Researcher: The starting design is a 65-residue minibinder, and the target is a bacterial CYTH domain-containing protein.

Target sequence: MAVEIERKFLVKGDAWRSLGQGKLYRQGYLASTQQRTVRVRVAGDRAYITIKGKSSGIARSEYEYEIPLGDAIEMLENLCDRPLIEKIRYRIDYQGLLWEVDEFMGENHGLIMAEVELADVDQSVVLPEWIGEEVSADPRYYNSNLAKHPFQSW

Starting binder: RTMASRLFERTGTLEGMFAELDALADKLAAILRRPNPEEFDPVEQAEEFRRFFREVAEAWAERNR

Predicted complex (target, then binder):
């Protein structure tokens, strides 16, 4: 798949916490520009490298590949831009769509943000009760930008 | 601290920094080929990483002239 389509939202309340199991994500960027990002991520005991292109609305090209965990840890420790992004991700199925609620830690502590991946830019989405303001158009909430300008420094 | 600045700090020269970026591009291409040999042209992918990393590092170097 070469195209990612997603919408981003702030979250309200705590009802979502019981709807999924949290998993620790540690990620960093080998390169990050307005045109492209190269991200290394460790999620639990698996690791990935992700290349994302420039967004067009809520869509952007994306290529994601699983990589050896040891290589990912070495890149996070020795190569990636600092600070890293650390967060707990909860994956929640709501009415047939996968929602990912991220509870950020460290320099982004205090931010809780949800994403839903869509098959189509025009797909209707029924919002769970714990979903607040949509922030899809605000680039400050991109993970690559949160790495450069953490929430705690806003 | 960006990858470029960390590599420059470690290597001490722009030439050293770019050499490390070339090595990284080759390593990433090798890593990506292992699980996806049919979906991946390693020569073309290594060149894409090389181009991207150099673009970012050259922008960093220009800002620090």
């Amino acid at each position: 798949m070469a195209v990612e389509i997603e919408r981003k939202f702030l979250v309200k309340g705590d009802a979502w916490r019981s709807l999924g199991q949290g998993k620790l994500y540690r990620q960093g960027y080998l390169a990050s520009t307005q045109q492209r990002t190269v991200r290394v991520r460790v999620a639990g005991d698996r690791a990935y490298i992700t290349i994302k292109g420039k967004s067009s609305g809520i869509a952007r090209s994306e290529y994601e590949y699983e990589i050896p965990l040891g290589d990912a840890i070495e890149m996070l420790e020795n190569l990636c831009d600092r600070p890293l992004i650390e967060k707990i991700r909860y994956r929640i199925d709501y009415q047939g769509l996968l929602w990912e609620v991220d509870e950020f830690m460290g320099e982004n502590h205090g931010l809780i943000m949800a994403e839903v991946e869509l098959a189509d830019v025009d797909q209707s989405v029924v919002l769970p009760e714990w979903i607040g303001e949509e922030v899809s158009a605000d680039p400050r909430y991109y993970n690559s930008n949160l790495a450069k300008h953490p929430f705690q420094s806003w | 601290r960006t990858m470029a600045s960390r590599l420059f700090e470690r290597t001490g020269t722009l030439e050293g920094m770019f050499a490390e970026l070339d090595a990284l591009a080759d390593k990433l291409a090798a890593i990506l080929r292992r699980p996806n040999p049919e979906e991946f042209d390693p020569v073309e992918q290594a060149e894409e990483f090389r181009r991207f990393f150099r673009e970012v590092a050259e922008a960093w170097a220009e800002r620090n002239r």

How does it sit on the target?

Modeller: It has no reliably predicted position. All structures here are computed, and every effect on binding reflects a prediction's rating of the interface rather than a measurement.

Researcher: The first candidate combines F49L and V56N in the binder's third helix. What happens?

Modeller: Neither Phe49 nor Val56 has contacts we can assign. The pair is disfavored by the calculation. The binder remains unplaced, so neither change can be singled out, and the starting design stays the parent.

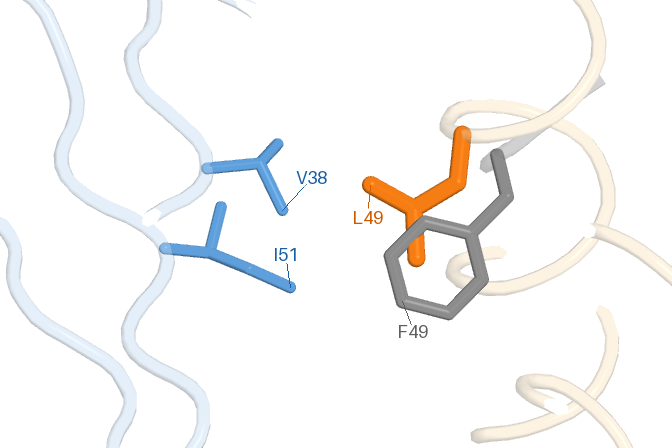
F49L near target Val38 and Ile51, with the old side chain gray, the new one orange and target residues blue. Here and below, any dashes link polar atoms that lie close in one sampled model; a bond that most other predictions lack is treated as absent in the text.

Researcher: What about F49M together with E39R, in a binder loop?

Modeller: Again the old residues have no known partners. Predicted affinity rises, and this candidate becomes the parent. The binder now settles, with Met49 against target Val38 and Ile51, while Arg39 makes no lasting contact. Flexible methionine may suit that hydrophobic strand surface, but the changes share the credit.

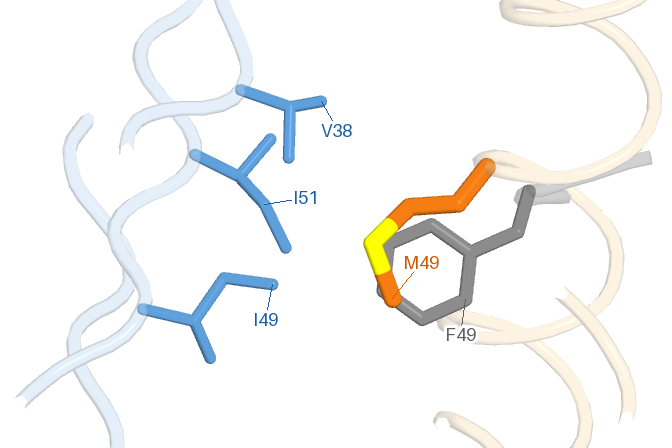
F49M with target Val38, Ile49 and Ile51.

Researcher: And E48D, in the third helix?

Modeller: Binder Glu48 forms a salt bridge with target Arg36. Predicted affinity holds about level, and the parent stays. The shorter aspartate hardly reaches Arg36, which suggests the bridge contributes little.

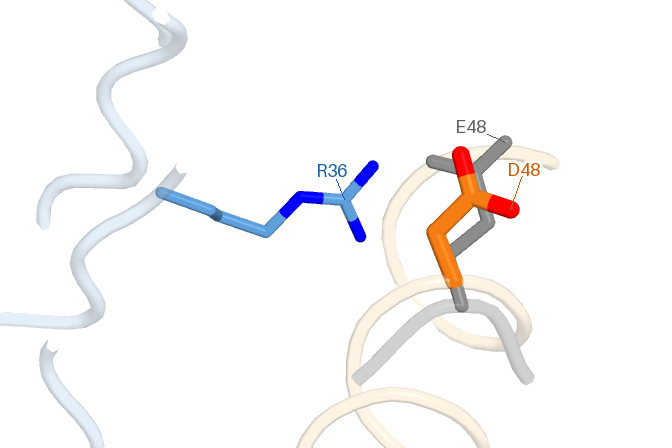
E48D with target Arg36.

Researcher: What does R6D do in the first helix?

Modeller: Binder Arg6 hydrogen-bonds to the backbone of target Glu77 and Cys80 and rests against Asn78 and Arg82, despite sharing the latter's charge. Predicted affinity falls sharply, and the binder loses its defined placement. Aspartate cannot donate hydrogen bonds to backbone carbonyls, which probably outweighs any relief of repulsion.

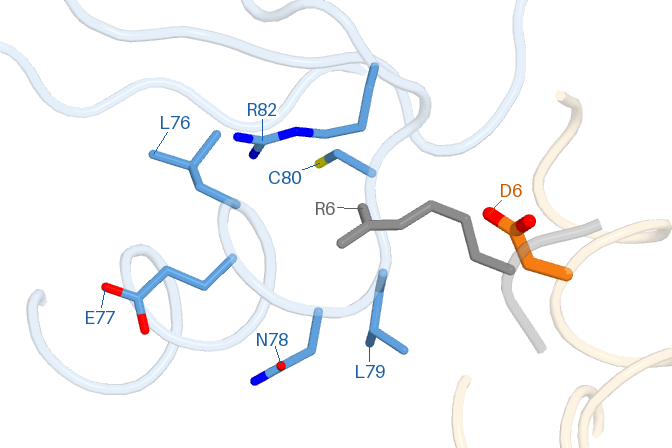
R6D with target Glu77, Asn78, Cys80 and Arg82.

Researcher: How does L28R fare in the second helix?

Modeller: Binder Leu28 nestles against target Ile49 and Met75. The change is strongly disfavored by the calculation. No dependable pose remains, likely because it puts a charge into a hydrophobic contact.

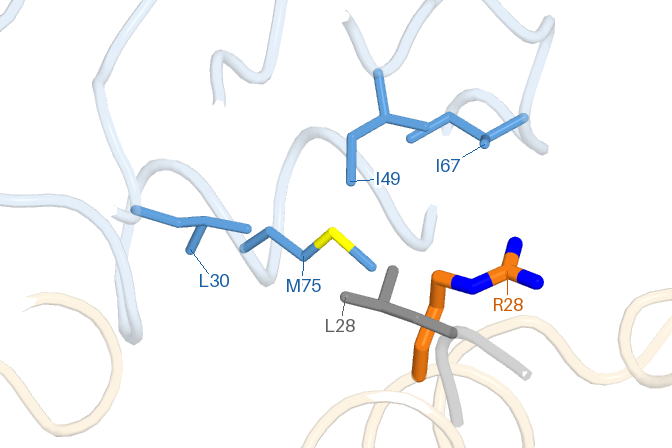
L28R with target Leu30, Ile49, Ile67 and Met75.

Researcher: And R10L, back in the first helix?

Modeller: Binder Arg10 only grazes target Asn78. Predicted affinity falls steeply, and the binder's position becomes uncertain. So light a contact does not explain the loss.

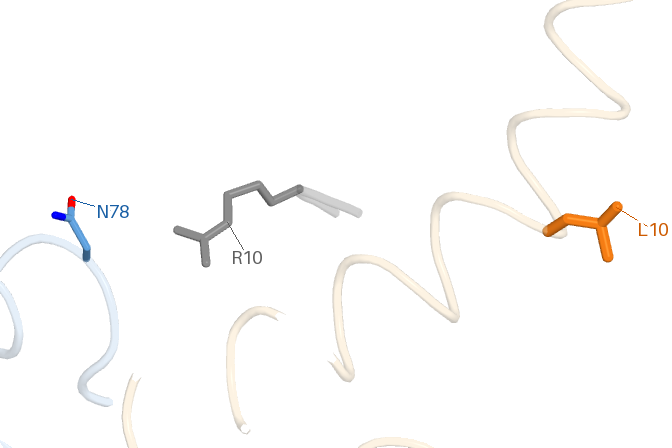
R10L overlaid on the parent's pose, with target Asn78.

Researcher: What about M3Q, in the same helix?

Modeller: Binder Met3 lies against target Leu30 and Leu79, and its backbone hydrogen-bonds to Asp81. The calculation disfavors this heavily, leaving no settled arrangement. Glutamine is similar in length but polar, so the leucines probably need a hydrophobic partner.

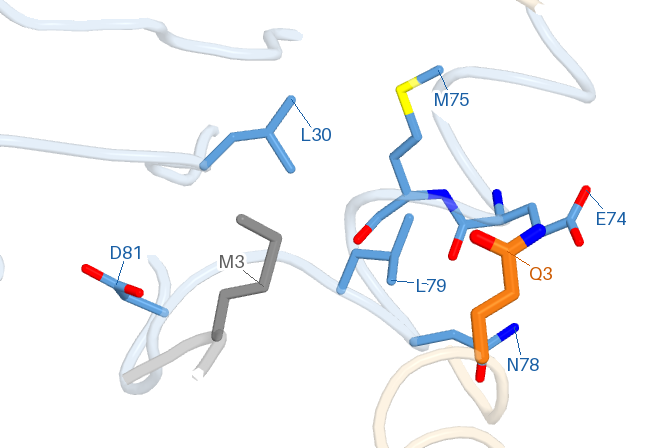
M3Q overlaid on the parent's pose, with target Leu30, Leu79 and Asp81.

Researcher: How does the third helix take F52D?

Modeller: Binder Phe52 covers target Ala31, Ser32, Thr33, Arg36, Thr37 and Val38. Predicted affinity falls, and the complex is no longer well defined. Even with Arg36 nearby, a small acid seems unable to replace the ring's broad packing.

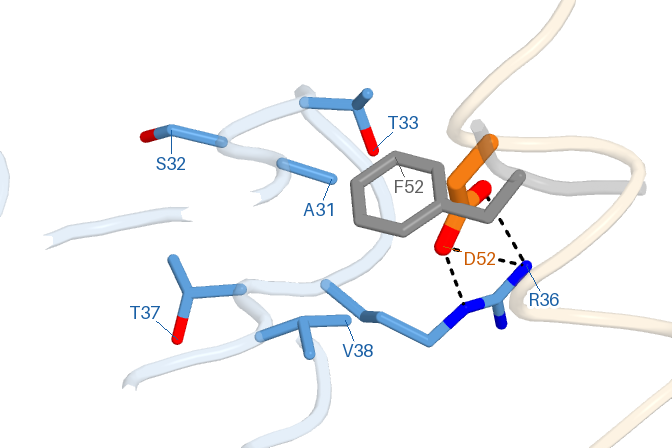
F52D with target Ala31, Ser32, Thr33, Arg36, Thr37 and Val38.

Researcher: What happens with an uncharged replacement, L28N?

Modeller: It replaces the binder leucine that meets target Ile49 and Met75. Predicted affinity falls a long way, with no trustworthy pose. Asparagine is close to leucine in size, so polarity alone appears enough to spoil this contact.

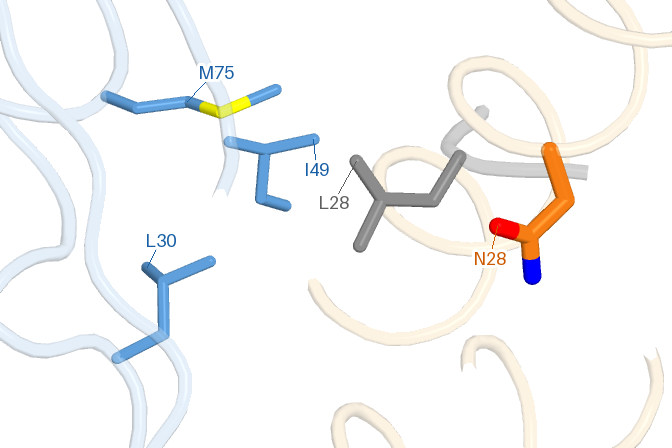
L28N overlaid on the parent's pose, with target Leu30, Ile49 and Met75.

Researcher: And F40Y, in the loop before the third helix?

Modeller: Binder Phe40 touches target Met1, Tyr63 and Tyr65. The change is strongly favored by the calculation and gives us a new parent. Tyr40 keeps both tyrosines but leaves Met1, while binder Lys27 gains a salt bridge with target Glu74. The hydroxyl may suit a partly exposed site, though the contacts do not fully explain the gain.

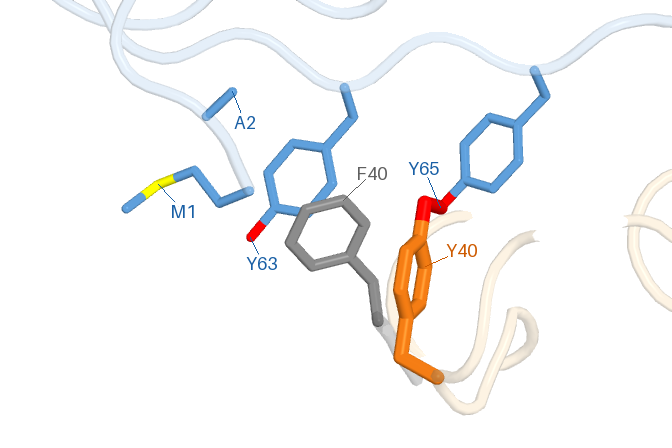
F40Y with target Met1, Ala2, Tyr63 and Tyr65.

Researcher: What does L32M do in the second helix?

Modeller: Binder Leu32 leans on target Tyr65. The calculation sees little difference, so the parent stays. Methionine keeps that contact, and binder Ile31 picks up target Pro68. Either aliphatic side chain seems adequate.

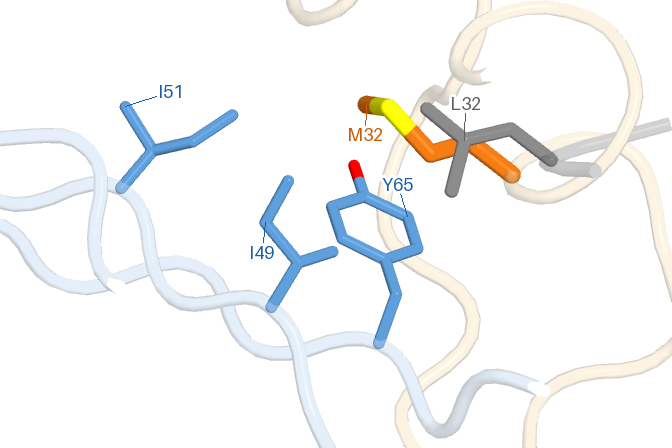
L32M with target Ile49, Ile51 and Tyr65.

Researcher: And next door, I31Y?

Modeller: Binder Ile31 sits against target Ile67 and Asp71. Predicted affinity falls sharply. Tyrosine keeps both, reaches Pro68 and hydrogen-bonds to Asp71. However, binder Arg10 loses a hydrogen bond it makes in this parent to the backbone of target Asn78, and the Lys27 bridge to target Glu74 breaks. The larger ring probably shifts the binder, costing more than it adds.

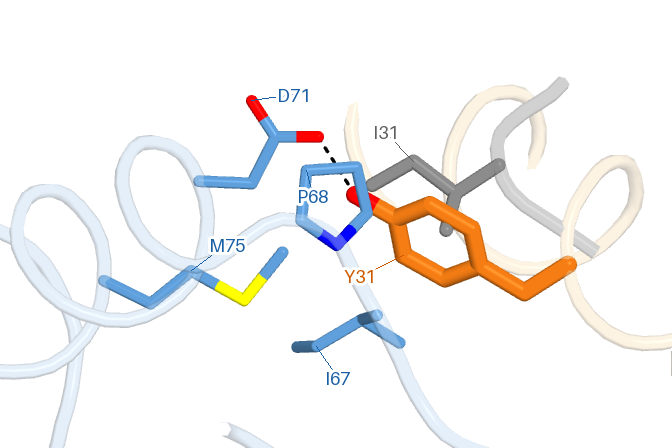
I31Y with target Ile67, Pro68, Asp71 and Met75.

Researcher: How does an aromatic replacement, L28F, compare?

Modeller: Binder Leu28 still contacts target Ile49 and Met75 in this parent. The candidate is heavily disfavored by the calculation. Phenylalanine keeps those partners and adds target Leu30, but the same Arg10 and Lys27 links disappear, and binder Ile31 leaves target Asp71. The ring may be too bulky to let the helix seat properly.

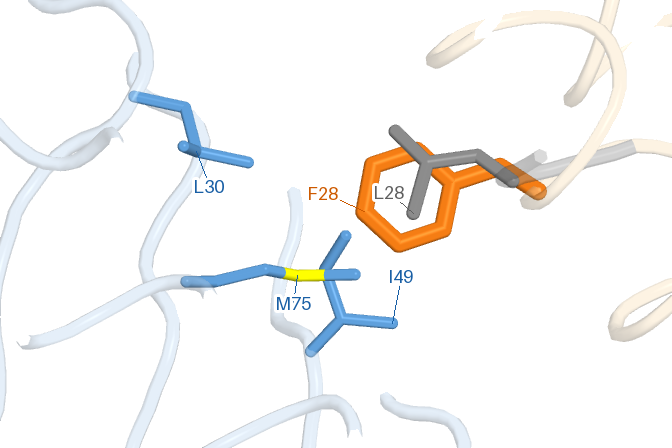
L28F with target Leu30, Ile49 and Met75.

Researcher: And L28M?

Modeller: The same leucine contact with target Ile49 and Met75 is at stake. Predicted affinity falls, though less than with phenylalanine. Methionine keeps both partners and binder Lys27 now touches target Met75, but the Lys27 bridge and Arg10 hydrogen bond are lost again. The site appears to select for leucine's shape as well as its hydrophobicity.

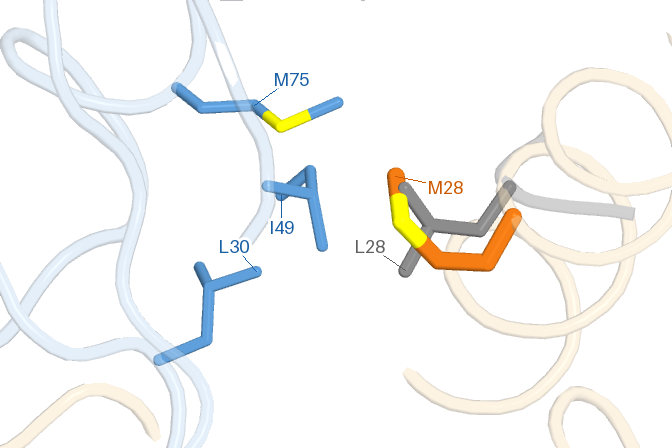
L28M with target Leu30, Ile49 and Met75.

Researcher: What about E48M?

Modeller: Binder Glu48 is still paired with target Arg36. Predicted affinity rises, making this the parent. Met48 lies along target Arg36 and Ile51. Binder Gln45 also reaches target Ile51, binder Ile31 meets target Pro68, and binder Tyr40 gains a backbone hydrogen bond to target Tyr65, although binder Phe52 leaves target Ser32. As aspartate made little difference, packing seems worth more here than charge pairing.

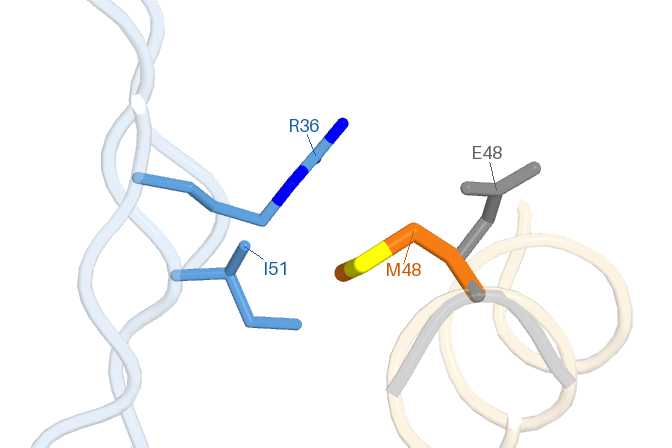
E48M with target Arg36 and Ile51.

Researcher: How does L32F fare?

Modeller: Binder Leu32 rests on target Tyr65. This change is disfavored by the calculation. Phenylalanine keeps that contact, but binder Arg6, Leu28 and Tyr40 lose packing against target Arg82, Met75 and Met1, respectively. Since methionine is tolerated, the rigid ring may be nudging the binder out of place.

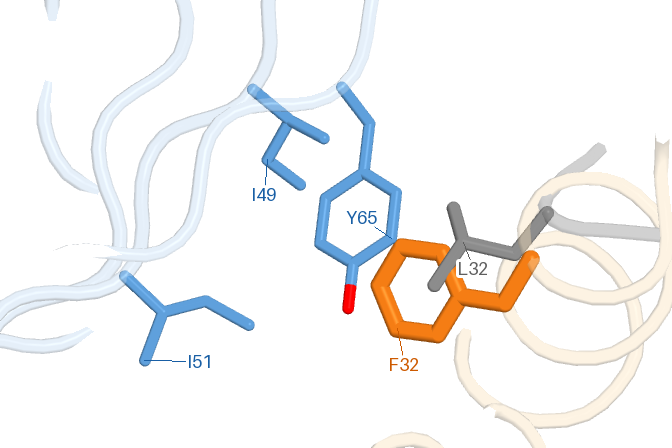
L32F with target Ile49, Ile51 and Tyr65.

Researcher: And L24Q, earlier in that helix?

Modeller: Binder Leu24 touches target Leu30 and Leu79. Predicted affinity falls. Glutamine retains only Leu79, while binder Lys27 and Ile31 lose packing against target Asp71 and Pro68, respectively. As at binder position 3, an amide seems a poor match for these leucines.

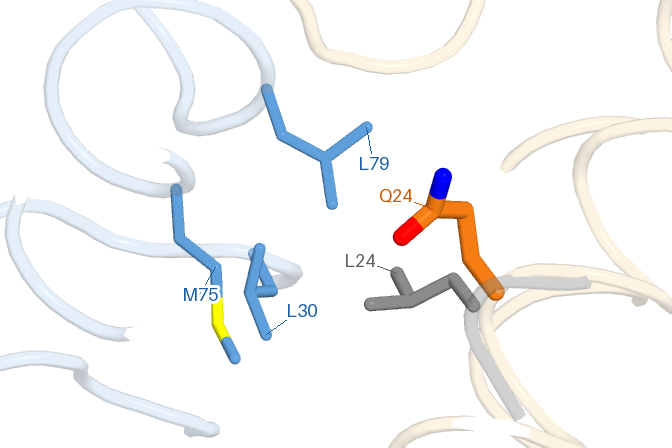
L24Q with target Leu30, Met75 and Leu79.

Researcher: What does R39M do?

Modeller: Binder Arg39 has no persistent target partner. Predicted affinity is essentially unchanged, and the parent stays. Methionine finds no partner either, so arginine appears dispensable, though this does not tell us whether removing the original glutamate matters.

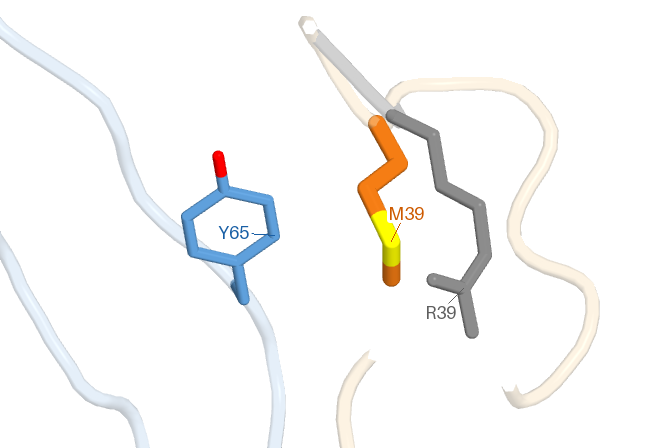
R39M near target Tyr65.

Researcher: Which design comes out best overall?

Modeller: The one carrying E39R, F40Y, E48M and F49M. Its predicted affinity is far above the start's, and its interface is confidently modelled.

Final binder: RTMASRLFERTGTLEGMFAELDALADKLAAILRRPNPERYDPVEQAEMMRRFFREVAEAWAERNR

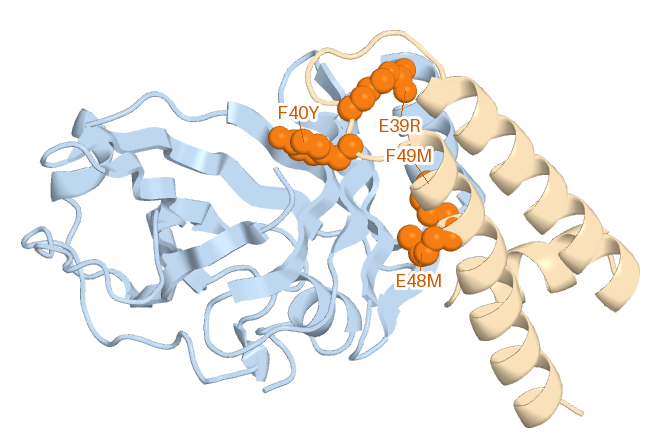
The final complex, with the target pale blue, the binder pale orange and side chains that differ from the start as orange spheres.

Researcher: So what does this target want from a binder?

Modeller: The predictions favor well-fitted hydrophobic side chains. Binder Met3 and Leu24 cover target Leu30 and Leu79, while binder Leu28 meets target Ile49 and Met75 and outranks every replacement tried. Binder Ile31 sits by target Ile67 and Pro68, and leucine or methionine at binder position 32 suits target Tyr65.

Along the target's strands, they favor binder Tyr40 beside target Tyr63 and Tyr65, binder Met48 across target Arg36 and Ile51, and the broad ring of binder Phe52 near target Thr37 and Val38. Binder Met49 joins this patch, though its effect is never isolated.

Polar links accompany the packing. Binder Arg6 and Arg10 hydrogen-bond to the target backbone around Glu77, Asn78 and Cys80, and binder Lys27 pairs with target Asp71 and Glu74. Binder position 39 seems more permissive.

The predictions argue against replacing Arg6 or Arg10, against polar or charged side chains at binder positions 3, 24, 28 and 52, and against aromatic rings at 28, 31 and 32, where extra bulk comes with lost contacts elsewhere.